Client: The target is a fluoroacetyl-CoA-specific thioesterase-like domain-containing protein, with this sequence: MSRLRPGLVGEVEAEVTEGMLAPGGRRVLSTPSMIGLMEGASTRAVDHLLPEGWLTVGYLVNVRHLAAAPLGSRVRARAELIEADGRRLVFRVEAWQGDKKLGEGIHERRIVELRRFLERAGGQ

The starting minibinder is: NSDEDRRELLEDMVAHIRDVGKELGISKKLVNEMIAKVENAYRKSRDLGENMDVFKEAITRLKKAAQ

Backbone model:
Amino acid sequence: MSRLRPGLVGEVEAEVTEGMLAPGGRRVLSTPSMIGLMEGASTRAVDHLLPEGWLTVGYLVNVRHLAAAPLGSRVRARAELIEADGRRLVFRVEAWQGDKKLGEGIHERRIVELRRFLERAGGQ
Amino acid sequence: NSDEDRRELLEDMVAHIRDVGKELGISKKLVNEMIAKVENAYRKSRDLGENMDVFKEAITRLKKAAQ
Repeated sequence: MSRLRPGLVGEVEAEVTEGMLAPGGRRVLSTPSMIGLMEGASTRAVDHLLPEGWLTVGYLVNVRHLAAAPLGSRVRARAELIEADGRRLVFRVEAWQGDKKLGEGIHERRIVELRRFLERAGGQ
Repeated sequence: NSDEDRRELLEDMVAHIRDVGKELGISKKLVNEMIAKVENAYRKSRDLGENMDVFKEAITRLKKAAQ
């Protein structure tokens, strides 16, 4: 059984579709969509280790978008947990098309209980 | 901030144990026992993974008692 600790990895793989394209007709993976894949990889690394009613929420995204990936290409995001302290989780994130690095950076998430998180967000 | 984050997480864990106990009709004795286990683990270790595992086991014990 896995424990919440540095070294945990999550991955997602996707084909670049019309809904994931950058604005302006370039027909390449958008930065927000690449970040979405990185976030998905991060949640796959850790969220299954939390009890029912608990999840992680995004806190910080600090990434560079280094290369283009055209419509129809196969892309992969990978997240590695590198720090776990308090409710703060820090991931190193990357995105790839084959051996071409599309992006990289740091993503932070915080462990929350959904009910209490919604109370703080909506009605304190 | 790390110390405050730890304290807030512990408070949320304790509150969750009380909520689960109330929802499942678990005795106050067992609920307080599980809270004590989680609080003790927090006092002894700053390891998030260890503390999360103790918390998950506490929830499992409450659910098992309700069966």

Consultant: All structures and outcomes here are computed predictions about the interface, not measurements.

Client: What do you predict for target engagement if the binder takes L9D and D47Y?

Consultant: Probably far weaker engagement. Binder Leu9 lies in the first helix, against the target's Trp54 and Arg87, while Asp47, in a loop, only grazes target Arg3. The variant has no reliable placement on the target. Putting a charge where leucine covers an aromatic ring is a plausible cause, though the mutations are not tested separately.

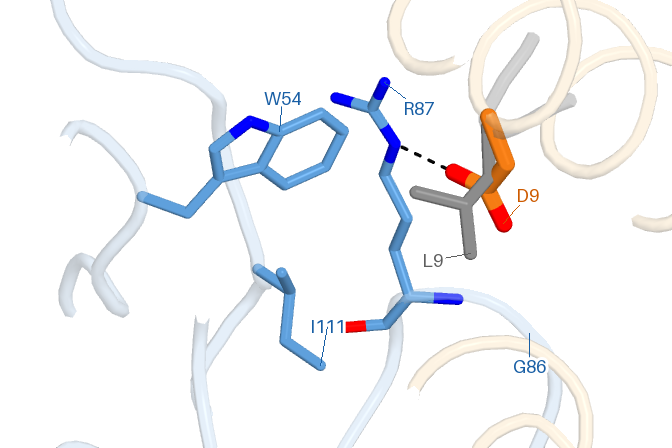
L9D beside target Trp54, Gly86, Arg87 and Ile111, with the old side chain gray, the new one orange and target residues blue, as in all the close-ups. Dashes in these pictures mark polar contacts in a single prediction; the text follows the consensus of the predictions, so the two can differ.

Client: How would binding shift with S2Y and E8F?

Consultant: It would likely weaken. Binder Ser2 hydrogen-bonds to target Asp85, which the bulkier tyrosine hardly reaches. Phe8 rests on target Arg87, but Glu8's backbone hydrogen bond to that arginine goes, as does binder Asp12's salt bridge with it. The added ring contact apparently does not repay the polar losses.

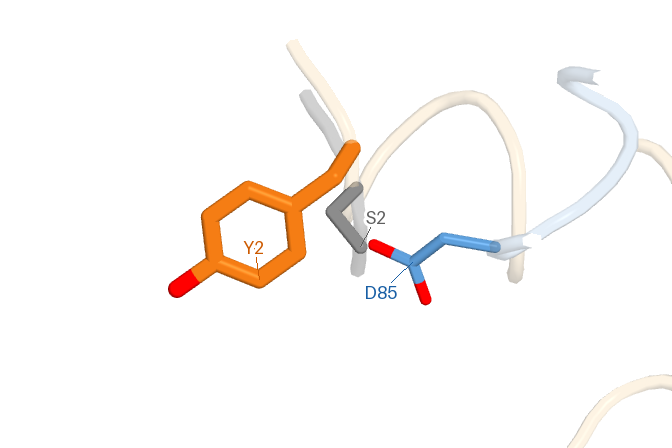
S2Y next to target Asp85.

Client: True or false: E8N with E23I would cost the binder some binding.

Consultant: True, and the predicted loss is large. Binder Glu8 has its backbone bond to target Arg87, and Glu23 sits at the edge of target Arg115's reach. No dependable pose emerges for the variant. Removing two acids facing arginines may matter, but these sparse contacts do not explain so large a drop.

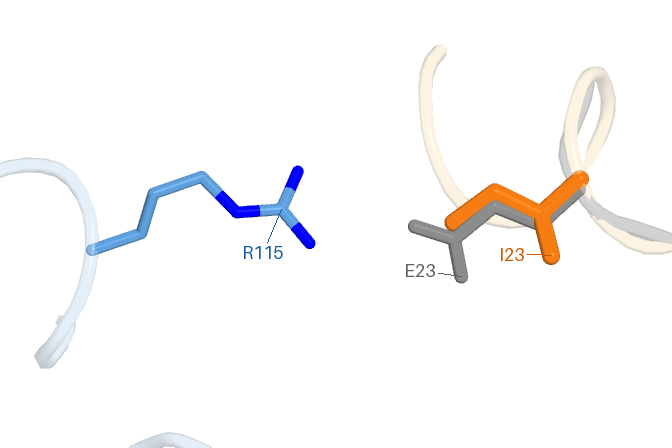
E23I near target Arg115, with the variant laid onto the earlier design's pose.

Client: Do A15V and H16I reduce binding?

Consultant: Yes, they are predicted to reduce it. In the binder's first helix, Val15 makes fuller contact with target Arg116 than alanine does. However, His16 both packs against and hydrogen-bonds to target Trp54, whereas Ile16 only leans on target Glu113. That suggests an aliphatic side chain is a poor substitute for the polar ring.

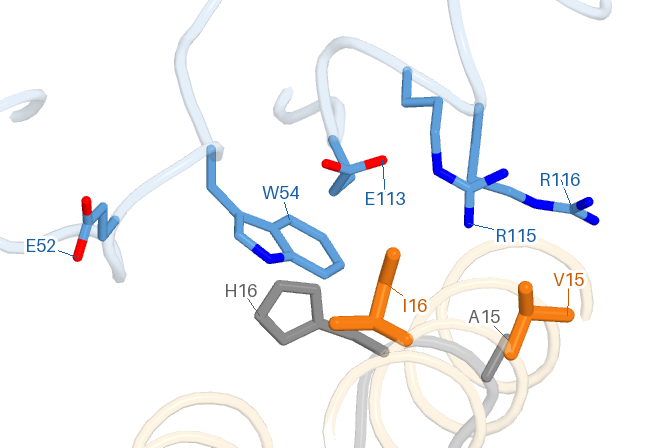
H16I and A15V among target Trp54, Glu113 and Arg116.

Client: Rate H16Y with K28P: helps, hurts or neutral?

Consultant: It helps, by prediction, and becomes the running best. Binder Tyr16 gives up histidine's hydrogen bond to target Trp54 but stays against that ring, adds contact with target Glu113 and hydrogen-bonds to the backbone of target Glu52. Binder Met13 now meets Trp54 too. Position 28, in the second helix, has no lasting target contact either way. The longer, hydroxyl-tipped ring is the likelier contributor, although proline could act indirectly.

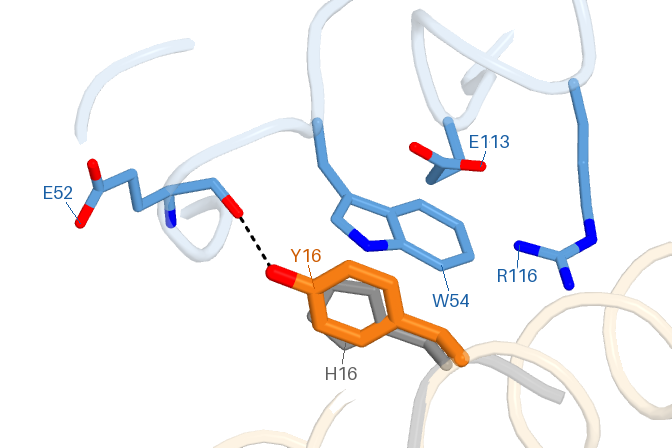
H16Y with target Glu52, Trp54 and Glu113.

Client: What should D12A and D53E do to engagement?

Consultant: Probably weaken it relative to the new running best. Binder Ala12 touches target Trp54 but cannot keep aspartate's salt bridge with target Arg87. In the binder's third helix, Asp53 packs and pairs with target Arg3, while the longer glutamate merely brushes it. Keeping a charge does not guarantee keeping its salt bridge.

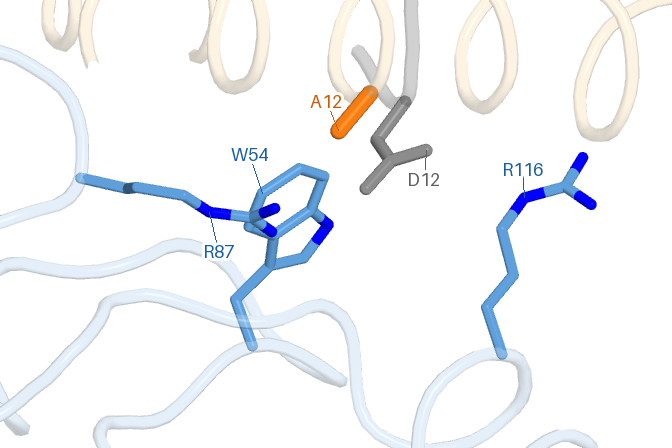
D12A near target Trp54 and Arg87.

Client: How would binding respond to A15Y and Y16E?

Consultant: It would likely weaken sharply. Binder Tyr15 lies against target Arg116, but binder Asp19 loses its salt bridge to that residue. Glu16 gives up all of tyrosine's contacts and places a negative charge near target Glu113, where repulsion is to be expected.

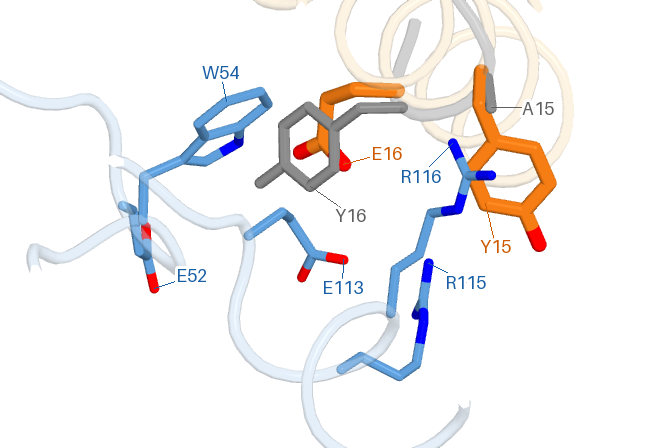
Y16E and A15Y facing target Trp54, Glu113 and Arg116.

Client: True or false: A15S with Y16L would cost binding.

Consultant: True, a great deal of predicted binding is lost. Binder Ala15 has little contact to lose, but Tyr16 links target Glu52, Trp54 and Glu113. Leucine offers neither an aromatic face nor a hydroxyl, which may be why the variant finds no convincing pose.

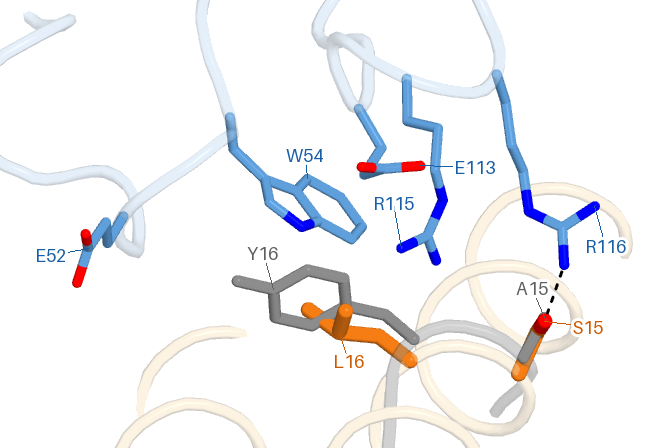
Y16L and A15S near target Glu52, Trp54, Glu113 and Arg116.

Client: Do E8I and A15K reduce binding?

Consultant: Yes, the prediction is a reduction. Both binder positions go from glancing contact to packing, Ile8 on target Arg87 and Lys15 on target Arg116. Yet two salt bridges vanish: binder Asp12 with Arg87, and binder Asp19 with target Arg115. Binder Asp5 picks up Arg87, but making this helix more positive probably suits the arginine-rich surface poorly.

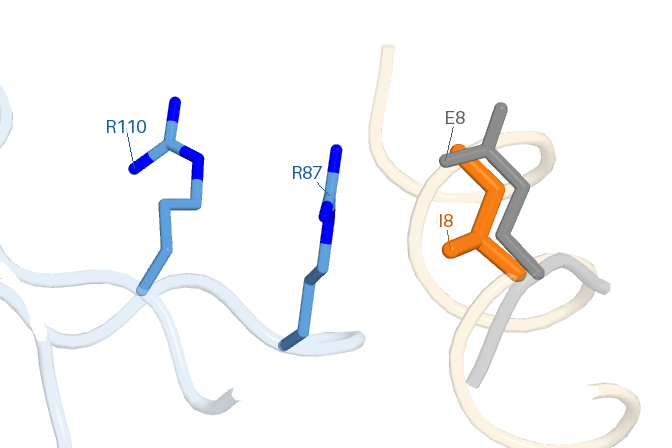
E8I beside target Arg87 and Arg110.

Client: How do you rate Y16V with D19E?

Consultant: It is expected to hurt. Binder Glu19 keeps aspartate's salt bridges with target Arg115 and Arg116. Val16 still touches target Glu113 but loses target Trp54 and the bond to target Glu52's backbone, so the missing tyrosine looks the more likely cause.

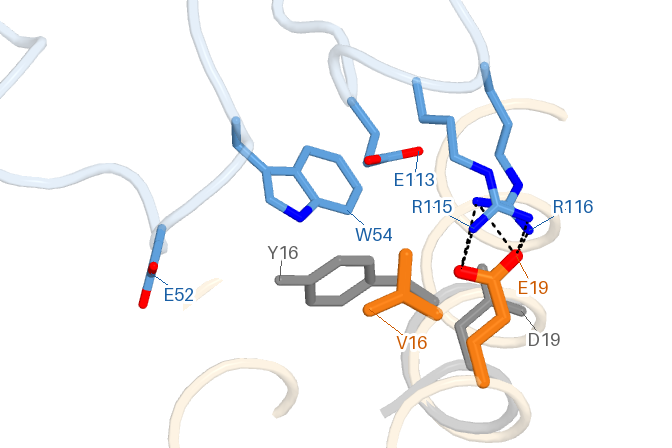
Y16V and D19E with target Trp54, Glu113, Arg115 and Arg116.

Client: What is the likely consequence of L48N and K56I?

Consultant: Much weaker engagement, probably. In the binder's third helix, Leu48 nestles against target Leu4, Ala84 and Ile111. Asn48 gains a hydrogen bond to the backbone of target Gly86 but leaves Leu4 and Ile111, seemingly a poor trade at a hydrophobic patch. Binder Ile56 keeps lysine's contact with target Pro51 while losing its packing and backbone hydrogen bond at target Leu49. Either mutation could contribute.

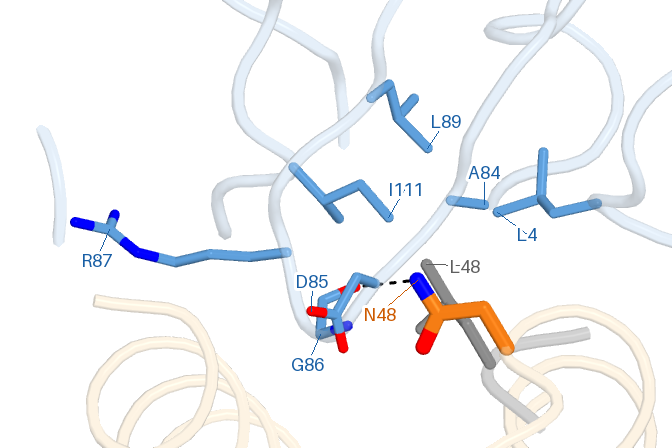
L48N among target Leu4, Ala84, Gly86 and Ile111.

Client: Would binding move with S2N and F55Q?

Consultant: It would probably not shift, so the running best stands. Binder Asn2, small and polar like serine, preserves the hydrogen bond to target Asp85. Binder Gln55 lies against target Pro51 and Trp54 just as phenylalanine does, suggesting that this contact does not require a ring.

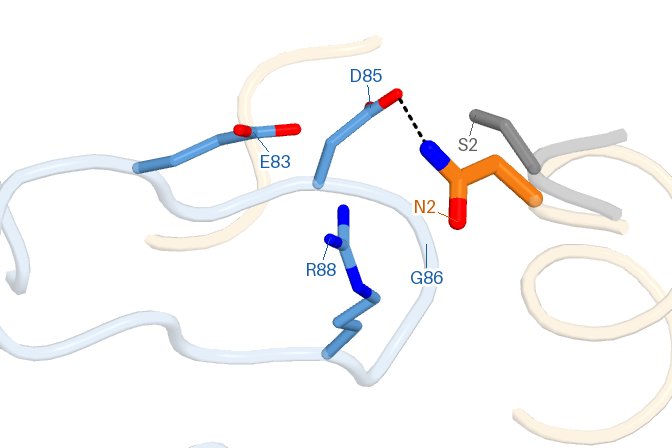
S2N near target Asp85, Gly86 and Arg88.

Client: True or false: A15W with Y16N would cost binding.

Consultant: True, and heavily so in the prediction. Binder Trp15 spreads over target Glu113, Arg115 and Arg116, while binder Asp19 loses its bridge to Arg116. Asn16 touches and hydrogen-bonds to target Trp54 but no longer reaches target Glu52 or Glu113. Bulk next door does not seem to replace tyrosine's reach.

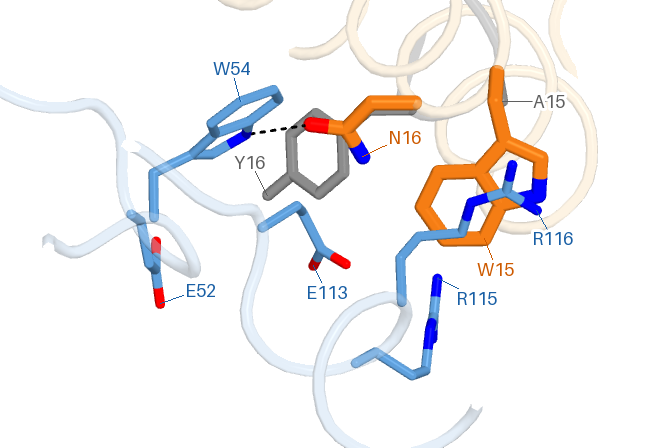
Y16N and A15W against target Trp54, Glu113, Arg115 and Arg116.

Client: Do D12F and K56L reduce binding?

Consultant: Yes, the modelled reduction is large. Binder Phe12 trades the salt bridge with target Arg87 for packing on target Trp54, Arg116 and Arg120, and binder Met13 loses Trp54, perhaps crowded out by the rigid ring. Binder Leu56 keeps target Pro51 but not Leu49, and the bridge from binder Lys63 to target Glu52 also goes.

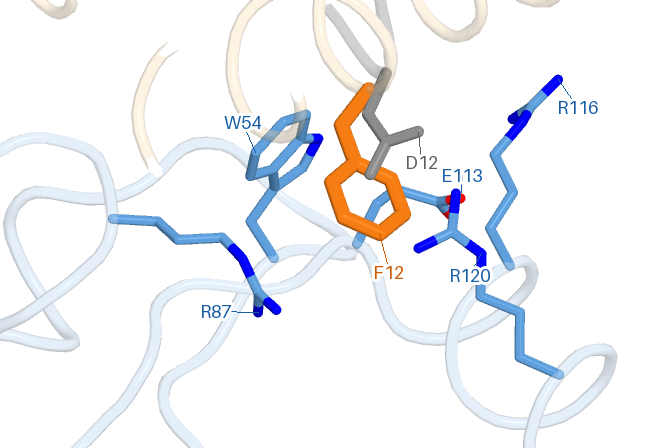
D12F among target Trp54, Arg87, Arg116 and Arg120.

Client: S2I with F55L: helps, hurts or neutral?

Consultant: It likely hurts. Binder Leu55 retains phenylalanine's contacts with target Pro51 and Trp54, but Ile2 cannot offer serine's hydrogen bond to target Asp85. With tyrosine also losing that bond and asparagine keeping it, position 2 appears to prefer a small polar side chain.

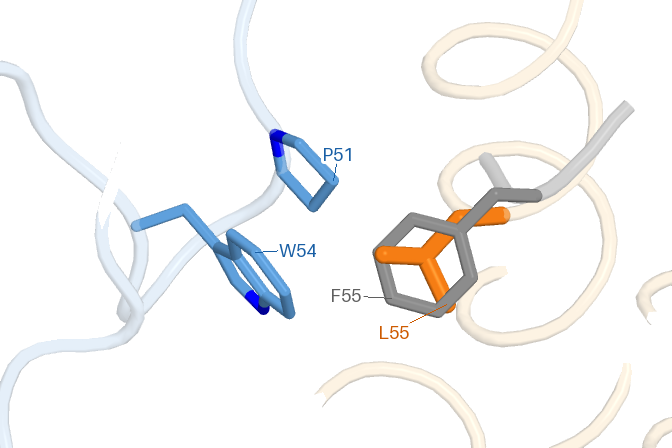
F55L beside target Pro51 and Trp54.

Client: What do you expect from D12M and E50W?

Consultant: Probably no change in engagement, and neither is carried forward. Binder Met12 loses the salt bridge but packs against target Trp54, Arg87 and Val112. Its flexible chain may compensate in a way that alanine and phenylalanine do not. Binder position 50 only skims target Arg3 with either side chain. Binder Ser2's hydrogen bond also gives way to simple packing, so that bond is not indispensable.

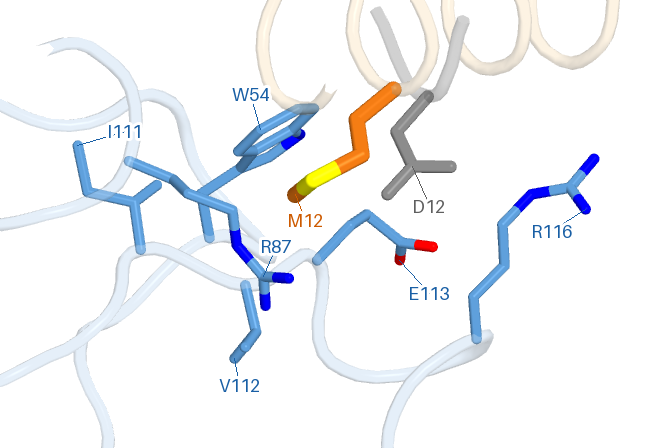
D12M with target Trp54, Arg87 and Val112.

Client: How would binding shift with Y16K and K56V?

Consultant: It would likely weaken greatly. Binder Lys16 might seem suited to the nearby target acids, but it forms no salt bridge and scarcely meets target Glu52 or Trp54. Binder Val56 likewise keeps only faint contact with target Leu49 and Pro51. The loss fits the other replacements of Tyr16, though position 56 may share in it.

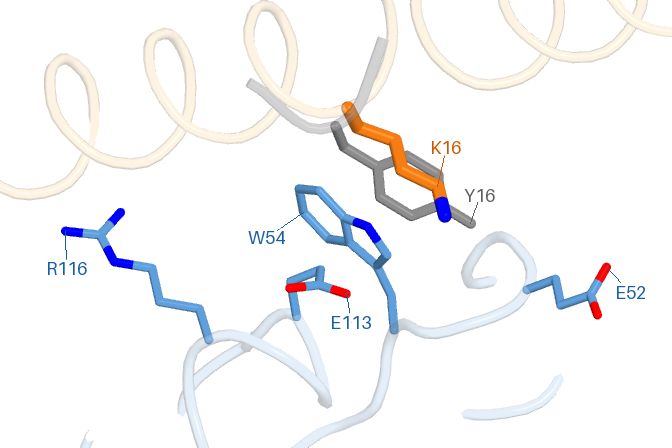
Y16K near target Glu52, Trp54 and Glu113.

Client: True or false: D19L with E50D would cost binding.

Consultant: True, some predicted binding is lost. Binder Leu19 rests on target Arg115 but cannot make aspartate's salt bridges to Arg115 and Arg116, even though binder Asp12 takes up the latter. Binder position 50 stays marginal, moving from target Arg3 to target Ser2, so the missing charge at 19 is the likelier cause.

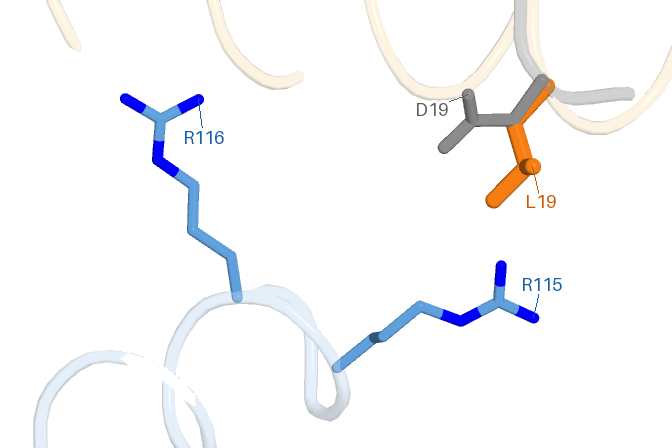
D19L facing target Arg115 and Arg116.

Client: Do M13Q and K56S reduce binding?

Consultant: No, they are predicted to increase it, and both join the running best. Binder Gln13 keeps methionine's contact with target Trp54. Ser56 gives up lysine's hydrogen bond and packing, leaving only light contact with target Leu49 and Pro51. Elsewhere, binder Leu48 gains target Asp85 and Arg87, and binder Asp53 gains target Ser2. The third helix may settle differently, but the contacts do not clearly explain the gain or assign it to one mutation. They do suggest that losing Lys56's contacts is not by itself what harms the other position 56 variants.

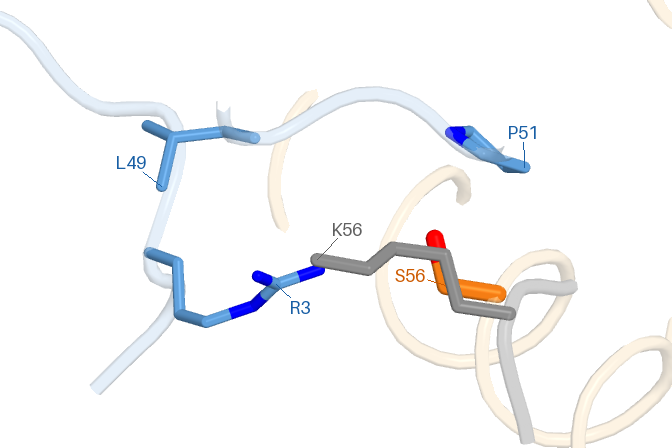
K56S near target Arg3, Leu49 and Pro51.

Client: Which design is best overall?

Consultant: The one carrying M13Q, H16Y, K28P and K56S. It has a confidently modelled interface and is predicted to bind far better than the start. Its sequence is: NSDEDRRELLEDQVAYIRDVGKELGISPKLVNEMIAKVENAYRKSRDLGENMDVFSEAITRLKKAAQ

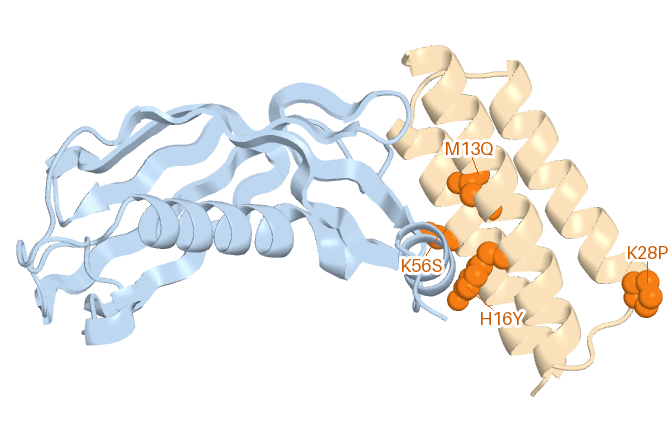
The whole final complex, with the target pale blue, the binder pale orange and the side chains that differ from the start as orange spheres.

Client: So what does this target want from a binder?

Consultant: The predictions favor two helices gathered around target Trp54, which binder Leu9, Gln13, Tyr16 and Phe55 all touch. Tyrosine at 16 is the clearest preference, combining ring packing with a hydrogen bond to target Glu52's backbone. They also favor hydrophobic side chains at binder 9 and 48, with Leu48 and Met52 covering target Ile111.

Around that core, they favor complementary charges: binder Asp5 with target Arg110, Asp12 with target Arg87 and Arg120, Asp19 with target Arg115 and Arg116, Asp53 with target Arg3, and Lys63 with target Glu52. A small polar residue suits binder position 2. Methionine at 12, glutamine at 55 and serine at 56 all appear tolerated.

They disfavor replacing Tyr16, putting polar residues at 9 or 48, removing the acid at 19, and adding bulk at 15. Variants that replace Glu8 or put an aliphatic residue at 56 also fare worse. Since every round pairs two mutations, each of these preferences is an inference.